# Mutating a minibinder against bacterial ribonuclease H

The surface in question on bacterial ribonuclease H takes in a stretch of beta sheet, a loop rich in acidic residues and the side of a neighbouring helix. The binder is a 66-residue miniprotein with helices and strands of its own.

Target sequence: MSDAVEIYTDGACSGNPGPGGWGVLIRELDKEDTEISGGEKDTTNNRMELLAAIKALESIENNKEIIIYTDSNYVKDGITQWISNWKKNNWKTSNKKPVKNIDLWKELDNVIQNKKINWKWVKGHDGNEGNEKADFLARSALNNL

Starting binder: MTRQERYERLLAEAKALAKKYGWEIEADIRGKLPYVRIRKGNLRAKFRVASDDAFEQVARYILLNQ

Co-folded model of the target and the binder:
């Protein structure tokens, strides 16, 4: 059924701000899984969630159909509600201040261009193997800083 | 050329590329679940090896993250 590239992402942070990690699992029909992760010593959970999505998507060719899973309400709200208005307002809030995490939001907007992406907004970890793996990768990266 | 011999050659090319761009690389292409693992700073990637394609993915990932 699915020729789509399946992507699972997660971010983790020990403090806010504090050390953080991000993890990505990429699955594709008839291929073995790819695991990607990284960390930063002084960051936030929302930044790690954004970075996970960015790193996952930038690694995928434009001609691929993508299903990407995240439990981040921050990413969900940005993609589904905020980003359209931010782009119209030259990336300023209604109070004329720069959008928080504007650097990563602009990067995410750039990597999603010309890709066929189906976002799956999931609730916390409840036994889904892909989400559990992405969480493990994120926490492992954080712990190995 | 056998598949294993081809994988050894492709791995040697991946190792040369990793060295050129400052990536650590570790691989086990003879075991039951062959893989290539690369690292630069806090960025890590692991690629399972089921075909020559895995080595293209390693190279692309290294070049993408310069």
């Amino acid at each position: 059924m699915s020729d789509a590239v399946e992507i699972y992402t997660d971010g983790a942070c020990s403090g806010n701000p504090g050390p953080g990690g991000w993890g990505v699992l990429i699955r594709e029909l008839d291929k073995e899984d790819t695991e990607i992760s990284g960390g930063e010593k002084d960051t936030t959970n929302n930044r790690m969630e954004l970075l996970a999505a960015i790193k996952a998507l930038e690694s995928i060719e434009n001609n691929k159909e993508i299903i990407i899973y995240t439990d981040s309400n921050y990413v969900k709200d940005g993609i589904t509600q905020w980003i359209s208005n931010w782009k119209k307002n030259n990336w300023k809030t209604s109070n004329k201040k720069p959008v928080k995490n504007i650097d990563l939001w602009k990067e995410l907007d750039n990597v999603i261009q010309n890709k066929k992406i189906n976002w799956k907004w999931v609730k916390g970890h409840d036994g889904n193997e892909g989400n559990e793996k992405a969480d493990f990768l994120a926490r492992s990266a954080l712990n190995n800083l | 050329m056998t598949r294993q011999e081809r994988y050894e050659r492709l791995l040697a090319e991946a190792k040369a590329l990793a060295k050129k761009y400052g990536w650590e690389i570790e691989a086990d292409i003879r075991g039951k679940l062959p893989y290539v693992r690369i690292r630069k700073g806090n960025l890590r990637a692991k690629f399972r090896v089921a075909s020559d394609d895995a080595f293209e993915q390693v190279a692309r990932y290294i070049l993408l993250n310069q």

All structures and outcomes here are computed predictions about the interface, not measurements. Each round makes one mutation in the binder and compares the result with the best design so far.

## Round 1: R44K

With R44K, the complex is predicted to be less stable than with the starting binder. This swap in the binder's third strand keeps the positive charge but replaces arginine's broad guanidinium group with a compact amine. Neither version can be placed reliably on the target, so no particular contact can be blamed. R44 stays.

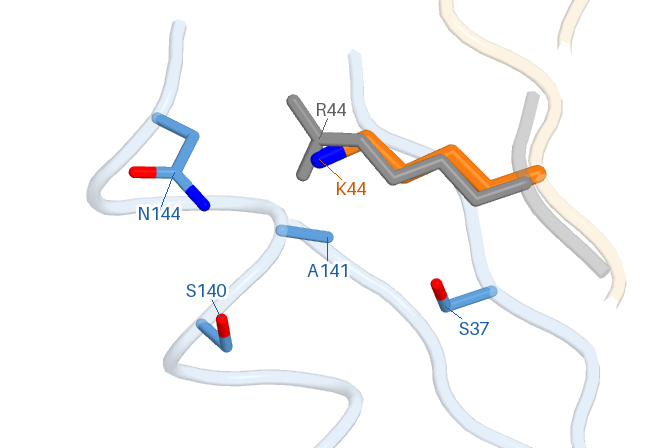
R44K, with the old side chain in gray, the new one in orange and target residues S37, S140, A141 and N144 in blue. The close-ups each come from a single predicted structure, whose polar contacts are dashed; the text follows the consensus of the predictions, so the two can differ.

## Round 2: A45W

The call for A45W is that predicted binding goes down. A methyl group on the third strand becomes a bulky indole, which may be hard to accommodate. That is only a guess, since the binding geometry is uncertain before and after. The mutation is dropped.

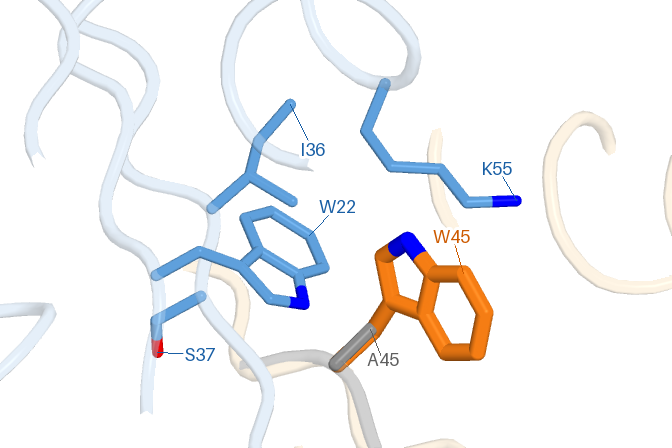
A45W, with the old binder laid onto the new pose and target residues W22, I36, S37 and K55 drawn.

## Round 3: D53E

Against the target, the D53E form is predicted to perform on a par with the best design so far. The side chain, in the binder's second helix, grows by one methylene and remains negative. The binder still has no well-defined placement, and D53 is retained.

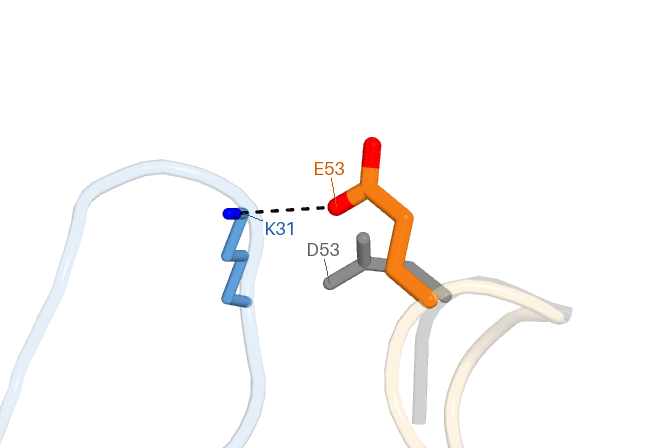
D53E, shown with target residue K31.

## Round 4: Q57M

Bearing Q57M, the binder is expected to bind with about the same strength. Methionine replaces a polar amide on the second helix with a flexible, hydrophobic side chain, but the docking remains unresolved. The mutation is not kept.

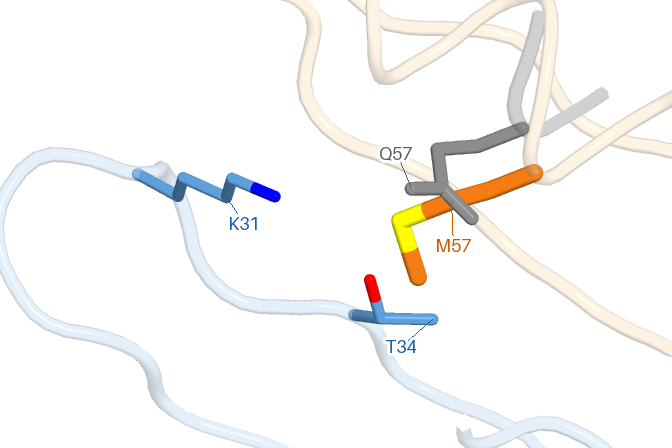
Q57M, shown with target residues K31 and T34.

## Round 5: R48N

I'd call R48N neutral for predicted binding. It shortens a third-strand side chain and removes its positive charge. With neither form settling convincingly on the target, the tie says little about what this arginine could do in a formed interface. R48 remains.

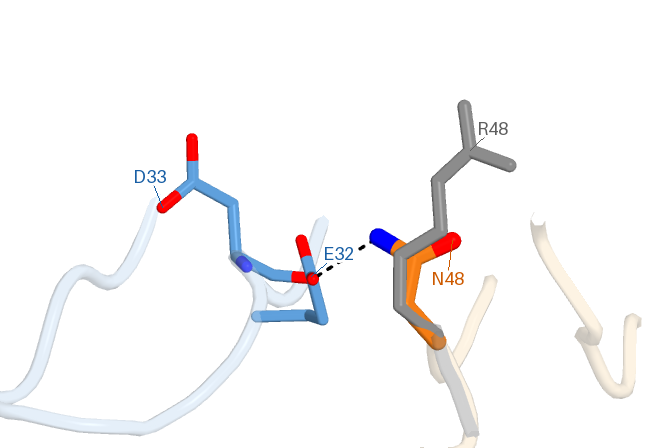
R48N, shown with target residues E32 and D33.

## Round 6: L64F

If the binder acquires L64F, the modelled complex becomes less stable. Near the end of the second helix, a branched aliphatic side chain gives way to a larger, flat ring. Both are hydrophobic, so shape may matter, though the poses are too uncertain to show how. Leucine stays.

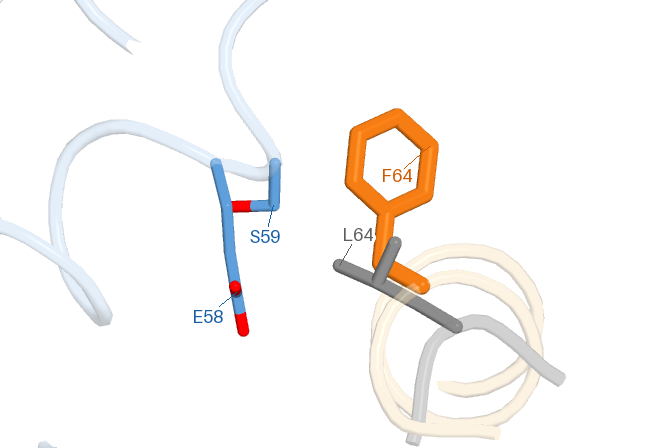
L64F, shown with target residues E58 and S59.

## Round 7: L43R

For L43R, computed binding is down. A hydrophobic residue at the start of the third strand becomes long and positively charged. There is no trustworthy interface in either model to explain the loss, and the starting sequence remains the best design so far.

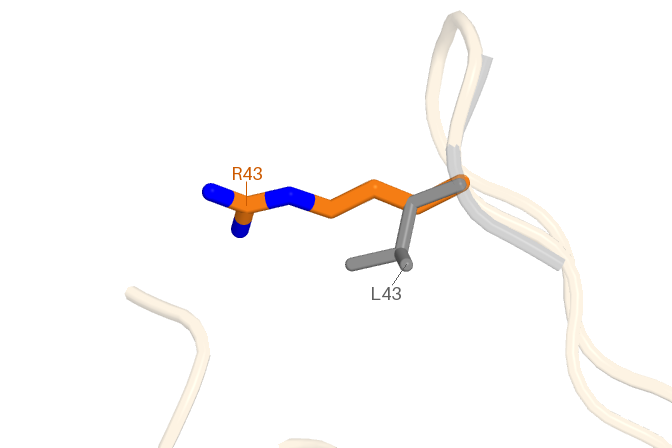
L43R, with the old binder laid onto the new pose and no target residue near enough to draw.

## Round 8: Q57K

The Q57K form is predicted to perform better against the target than the best design so far. With glutamine, the binder had no dependable placement. With lysine it has one, in which K57 on the second helix donates a hydrogen bond to the backbone of target E32.

That residue lies in the acidic loop along with target E28 and D30, a natural setting for a positive amine. Since the similarly long but uncharged methionine made no difference, I infer that the charged, hydrogen-bonding tip is what helps. Q57K is carried forward.

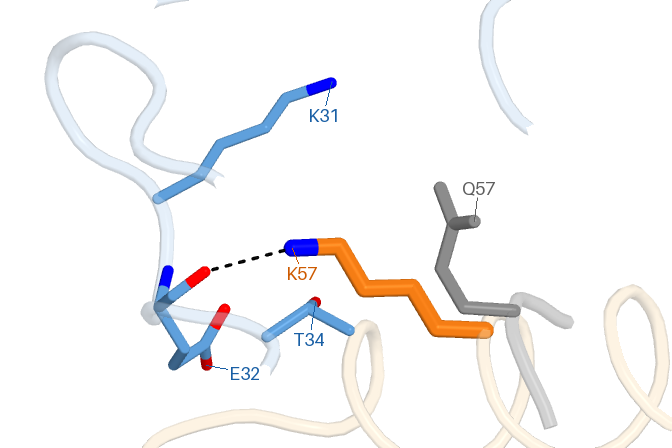
Q57K, shown with target residues K31, E32 and T34.

## Round 9: L64V

Going by the prediction, I'd call L64V a loser for binding. Binder L64 rests against E58 and S59 on the target helix, whereas valine only grazes E58. Valine is shorter and less comfortable in a helix, so lost reach or poorer helix stability could be responsible. L64 is kept.

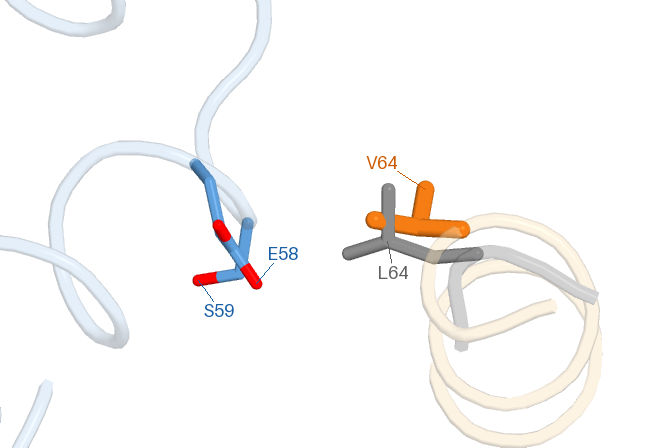
L64V, shown with target residues E58 and S59.

## Round 10: N42R

Once the binder takes on N42R, the complex is predicted to be far less stable. N42, in the loop just before the third strand, sits against target G39 and hydrogen-bonds to that glycine's backbone through its own backbone and side chain. With arginine, the binder can no longer be positioned with confidence.

Glycine leaves its backbone accessible, which probably suits a short amide much better than a long, charged side chain. N42 stays.

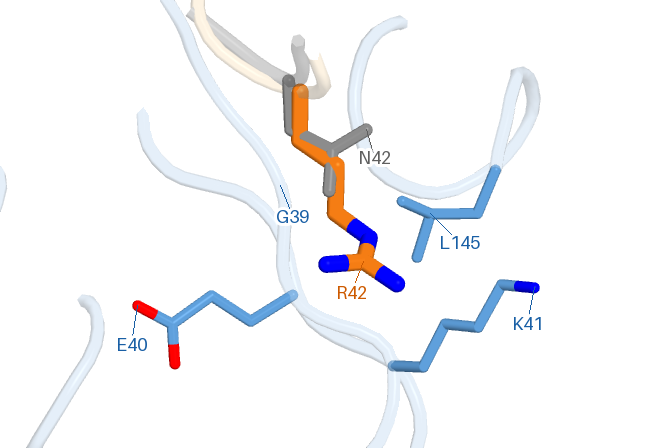
N42R, shown with target residues G39, E40, K41 and L145.

## Round 11: L64H

The verdict on L64H is that modelled binding falls. Leucine's packing against target E58 and S59 dwindles to a glancing contact between histidine and E58. Phenylalanine, valine and histidine have now all fallen short here, suggesting that leucine's combination of reach, shape and aliphatic character suits the position. The mutation is discarded.

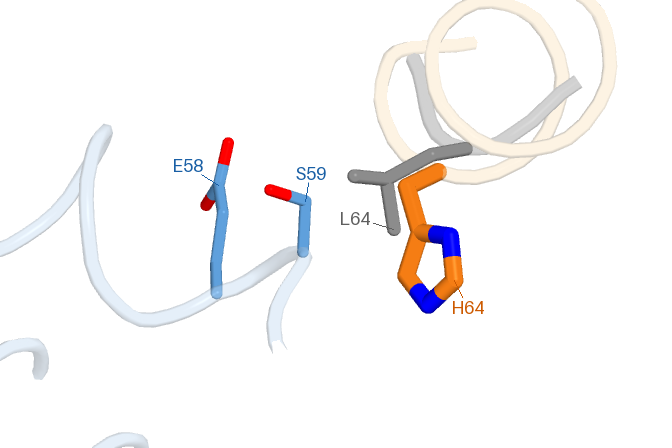
L64H, shown with target residues E58 and S59.

## Round 12: D53Q

Against the target, the D53Q form is computed to perform far better than the best design so far. The direct contacts hardly explain it: aspartate just brushes target K31, and glutamine just brushes target E28 and E32. One helical turn away, however, binder K57 gains a salt bridge with target E32.

The likely reason is removal of a negative charge that repels the acidic loop and may compete for K57. That fits the flat result for D53E, which kept the charge, although it was tested before K57 was present. D53Q joins Q57K.

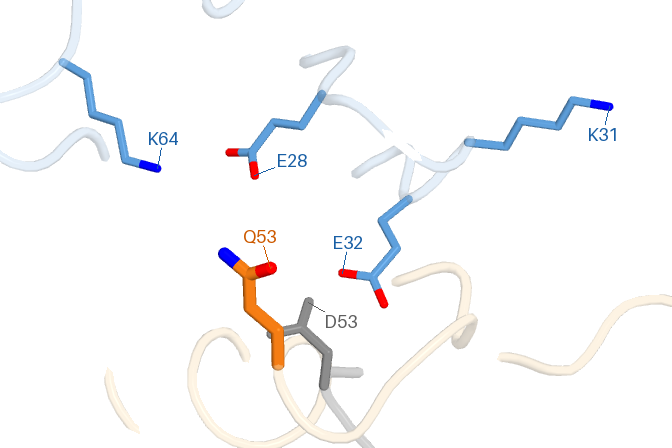
D53Q, shown with target residues E28, K31, E32 and K64.

## Round 13: N42R with Q53 in place

Bearing N42R on this updated background, the binder is predicted to bind far less strongly. Asparagine's side-chain hydrogen bond to target G39 gives way to a bond between the backbones. Arginine lies against target G39, K41 and L145, bringing its positive charge close to that of K41.

At the other end of the strand, binder A50 and S51 lose their hydrogen bonds to target E32. My reading is that bulk and charge repulsion disturb how the whole strand sits. N42 is again retained.

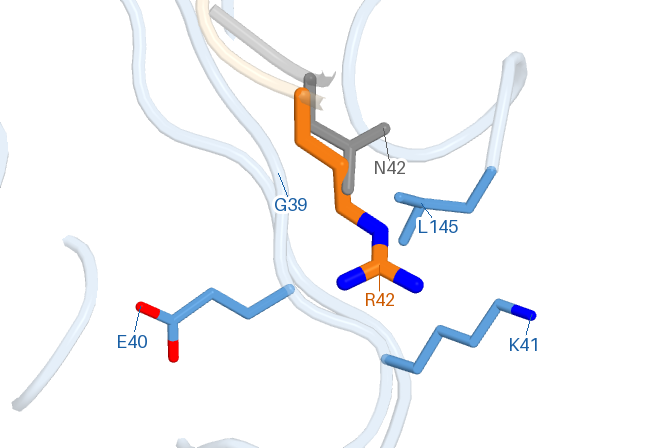
N42R in the Q53 binder, shown with target residues G39, E40, K41 and L145.

## Round 14: A12E

I'd rate A12E as neutral for computed binding. The position is in the binder's first helix, and neither alanine nor glutamate makes lasting contact with the target. An added negative charge seems tolerable here, away from the interface, but the mutation is not carried forward.

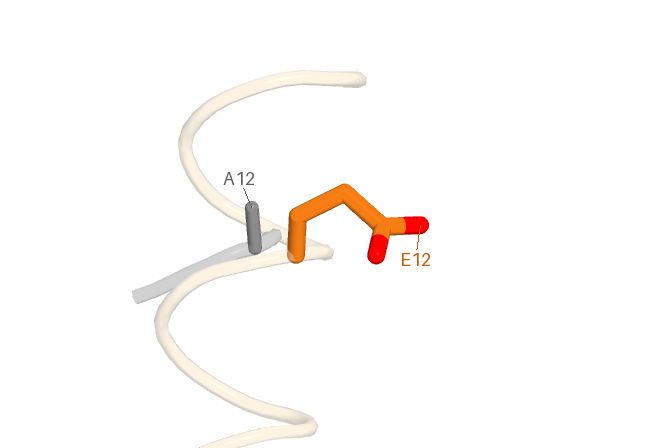
A12E, with no target residue close enough to be shown.

## Round 15: L43F

Assuming the binder acquires L43F, the complex is expected to be far less stable. Leucine nestles against target W22, and phenylalanine contacts both W22 and I36. Other contacts appear too: binder K57 hydrogen-bonds to target T34, while binder Y61 leans on T34 and hydrogen-bonds to target S59.

However, K57 loses the salt bridges it makes with target E28 and E32 in the best design so far. The larger ring plausibly shifts the binder into a position where the new contacts cannot repay that loss. L43 stays.

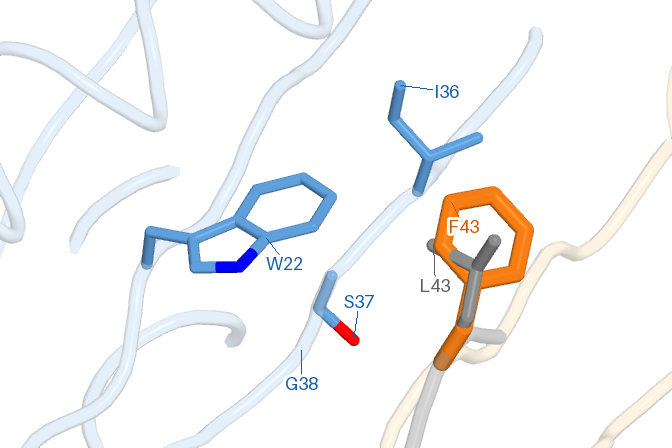
L43F, shown with target residues W22, I36, S37 and G38.

## Round 16: S51R

The call for S51R is that predicted binding drops sharply. S51, in the loop after the third strand, holds target E32 through backbone and side-chain hydrogen bonds. Arginine gives these up for a faint touch on target D30, and binder K57 loses its salt bridges to target E28 and E32.

A positive charge beside an acidic loop looks attractive, but this spot appears to need serine's small size and close hydrogen bonding. S51 is kept.

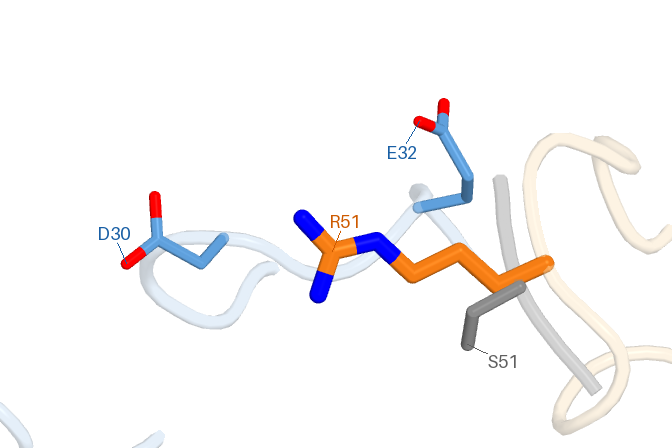
S51R, shown with target residues D30 and E32.

## Round 17: Y61F

The Y61F form is predicted to outperform the best design so far. This second-helix residue loses its hydroxyl, and its ring lies against target I36 both before and after. Nearby, binder N65 gains a hydrogen bond to target K55, while binder L64 loses contact with target S59.

A less polar ring may suit the isoleucine better, or the helix may settle differently, and the contacts cannot separate these explanations. Y61F is carried forward.

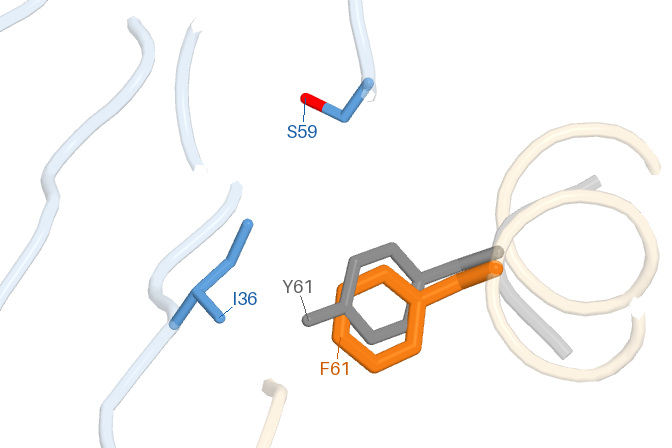
Y61F, shown with target residues I36 and S59.

## Round 18: L43Q

I'd call L43Q a loser for predicted binding, by a wide margin. Glutamine still meets target W22 as leucine did, but binder K46 stops packing against target E35, and binder K57 loses its hydrogen bond to the backbone of target E32.

A polar amide is probably a poorer partner for the indole. Taken with the arginine and phenylalanine results, this suggests that both size and hydrophobicity matter here. Leucine is retained.

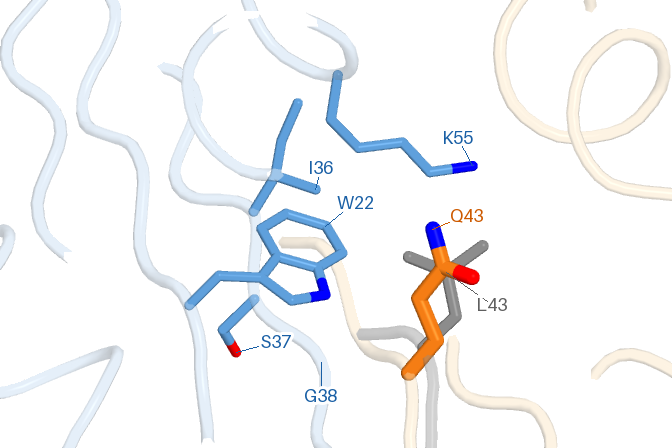
L43Q, shown with target residues W22, I36, S37, G38 and K55.

## The resulting design

The overall best design carries D53Q, Q57K and Y61F. It is predicted to bind far better than the start, with a confidently modelled interface.

Final binder: MTRQERYERLLAEAKALAKKYGWEIEADIRGKLPYVRIRKGNLRAKFRVASDQAFEKVARFILLNQ

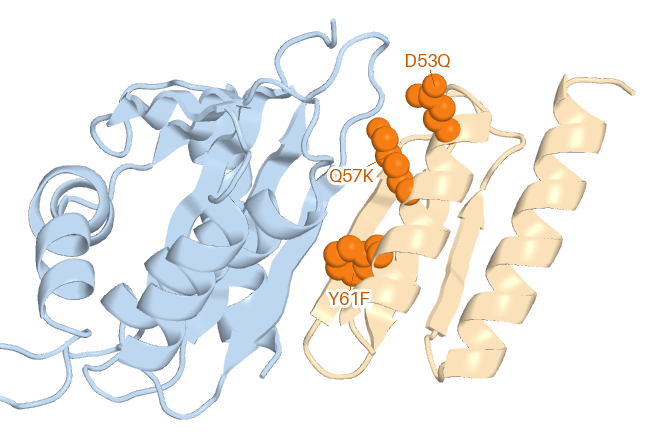
The whole final complex, with the target in pale blue, the binder in pale orange and side chains that differ from the start as orange spheres.

## What this target wants from a binder

The predictions favor a strand paired with the target's sheet, with the backbones of binder R44, K46 and R48 bonding to target S37, E35 and D33. At one end, they favor a short amide at binder position 42 for target G39 and leucine at 43 for target W22. At the other, the small binder residues A50 and S51 hydrogen-bond to target E32.

On the binder's second helix, the preferred arrangement is a lysine at 57 reaching target E28 and E32, with a neutral amide nearby at 53. Further along come phenylalanine at 61 against target I36, leucine at 64 against target E58 and asparagine at 65 bonding to target K55.

The models argue against an acid at binder position 53, arginine at 42 or 51, and aromatic or polar replacements for L43 or L64, as well as the shorter valine at 64. They also disfavor extra contacts that come at the cost of the hold on the target's acidic loop.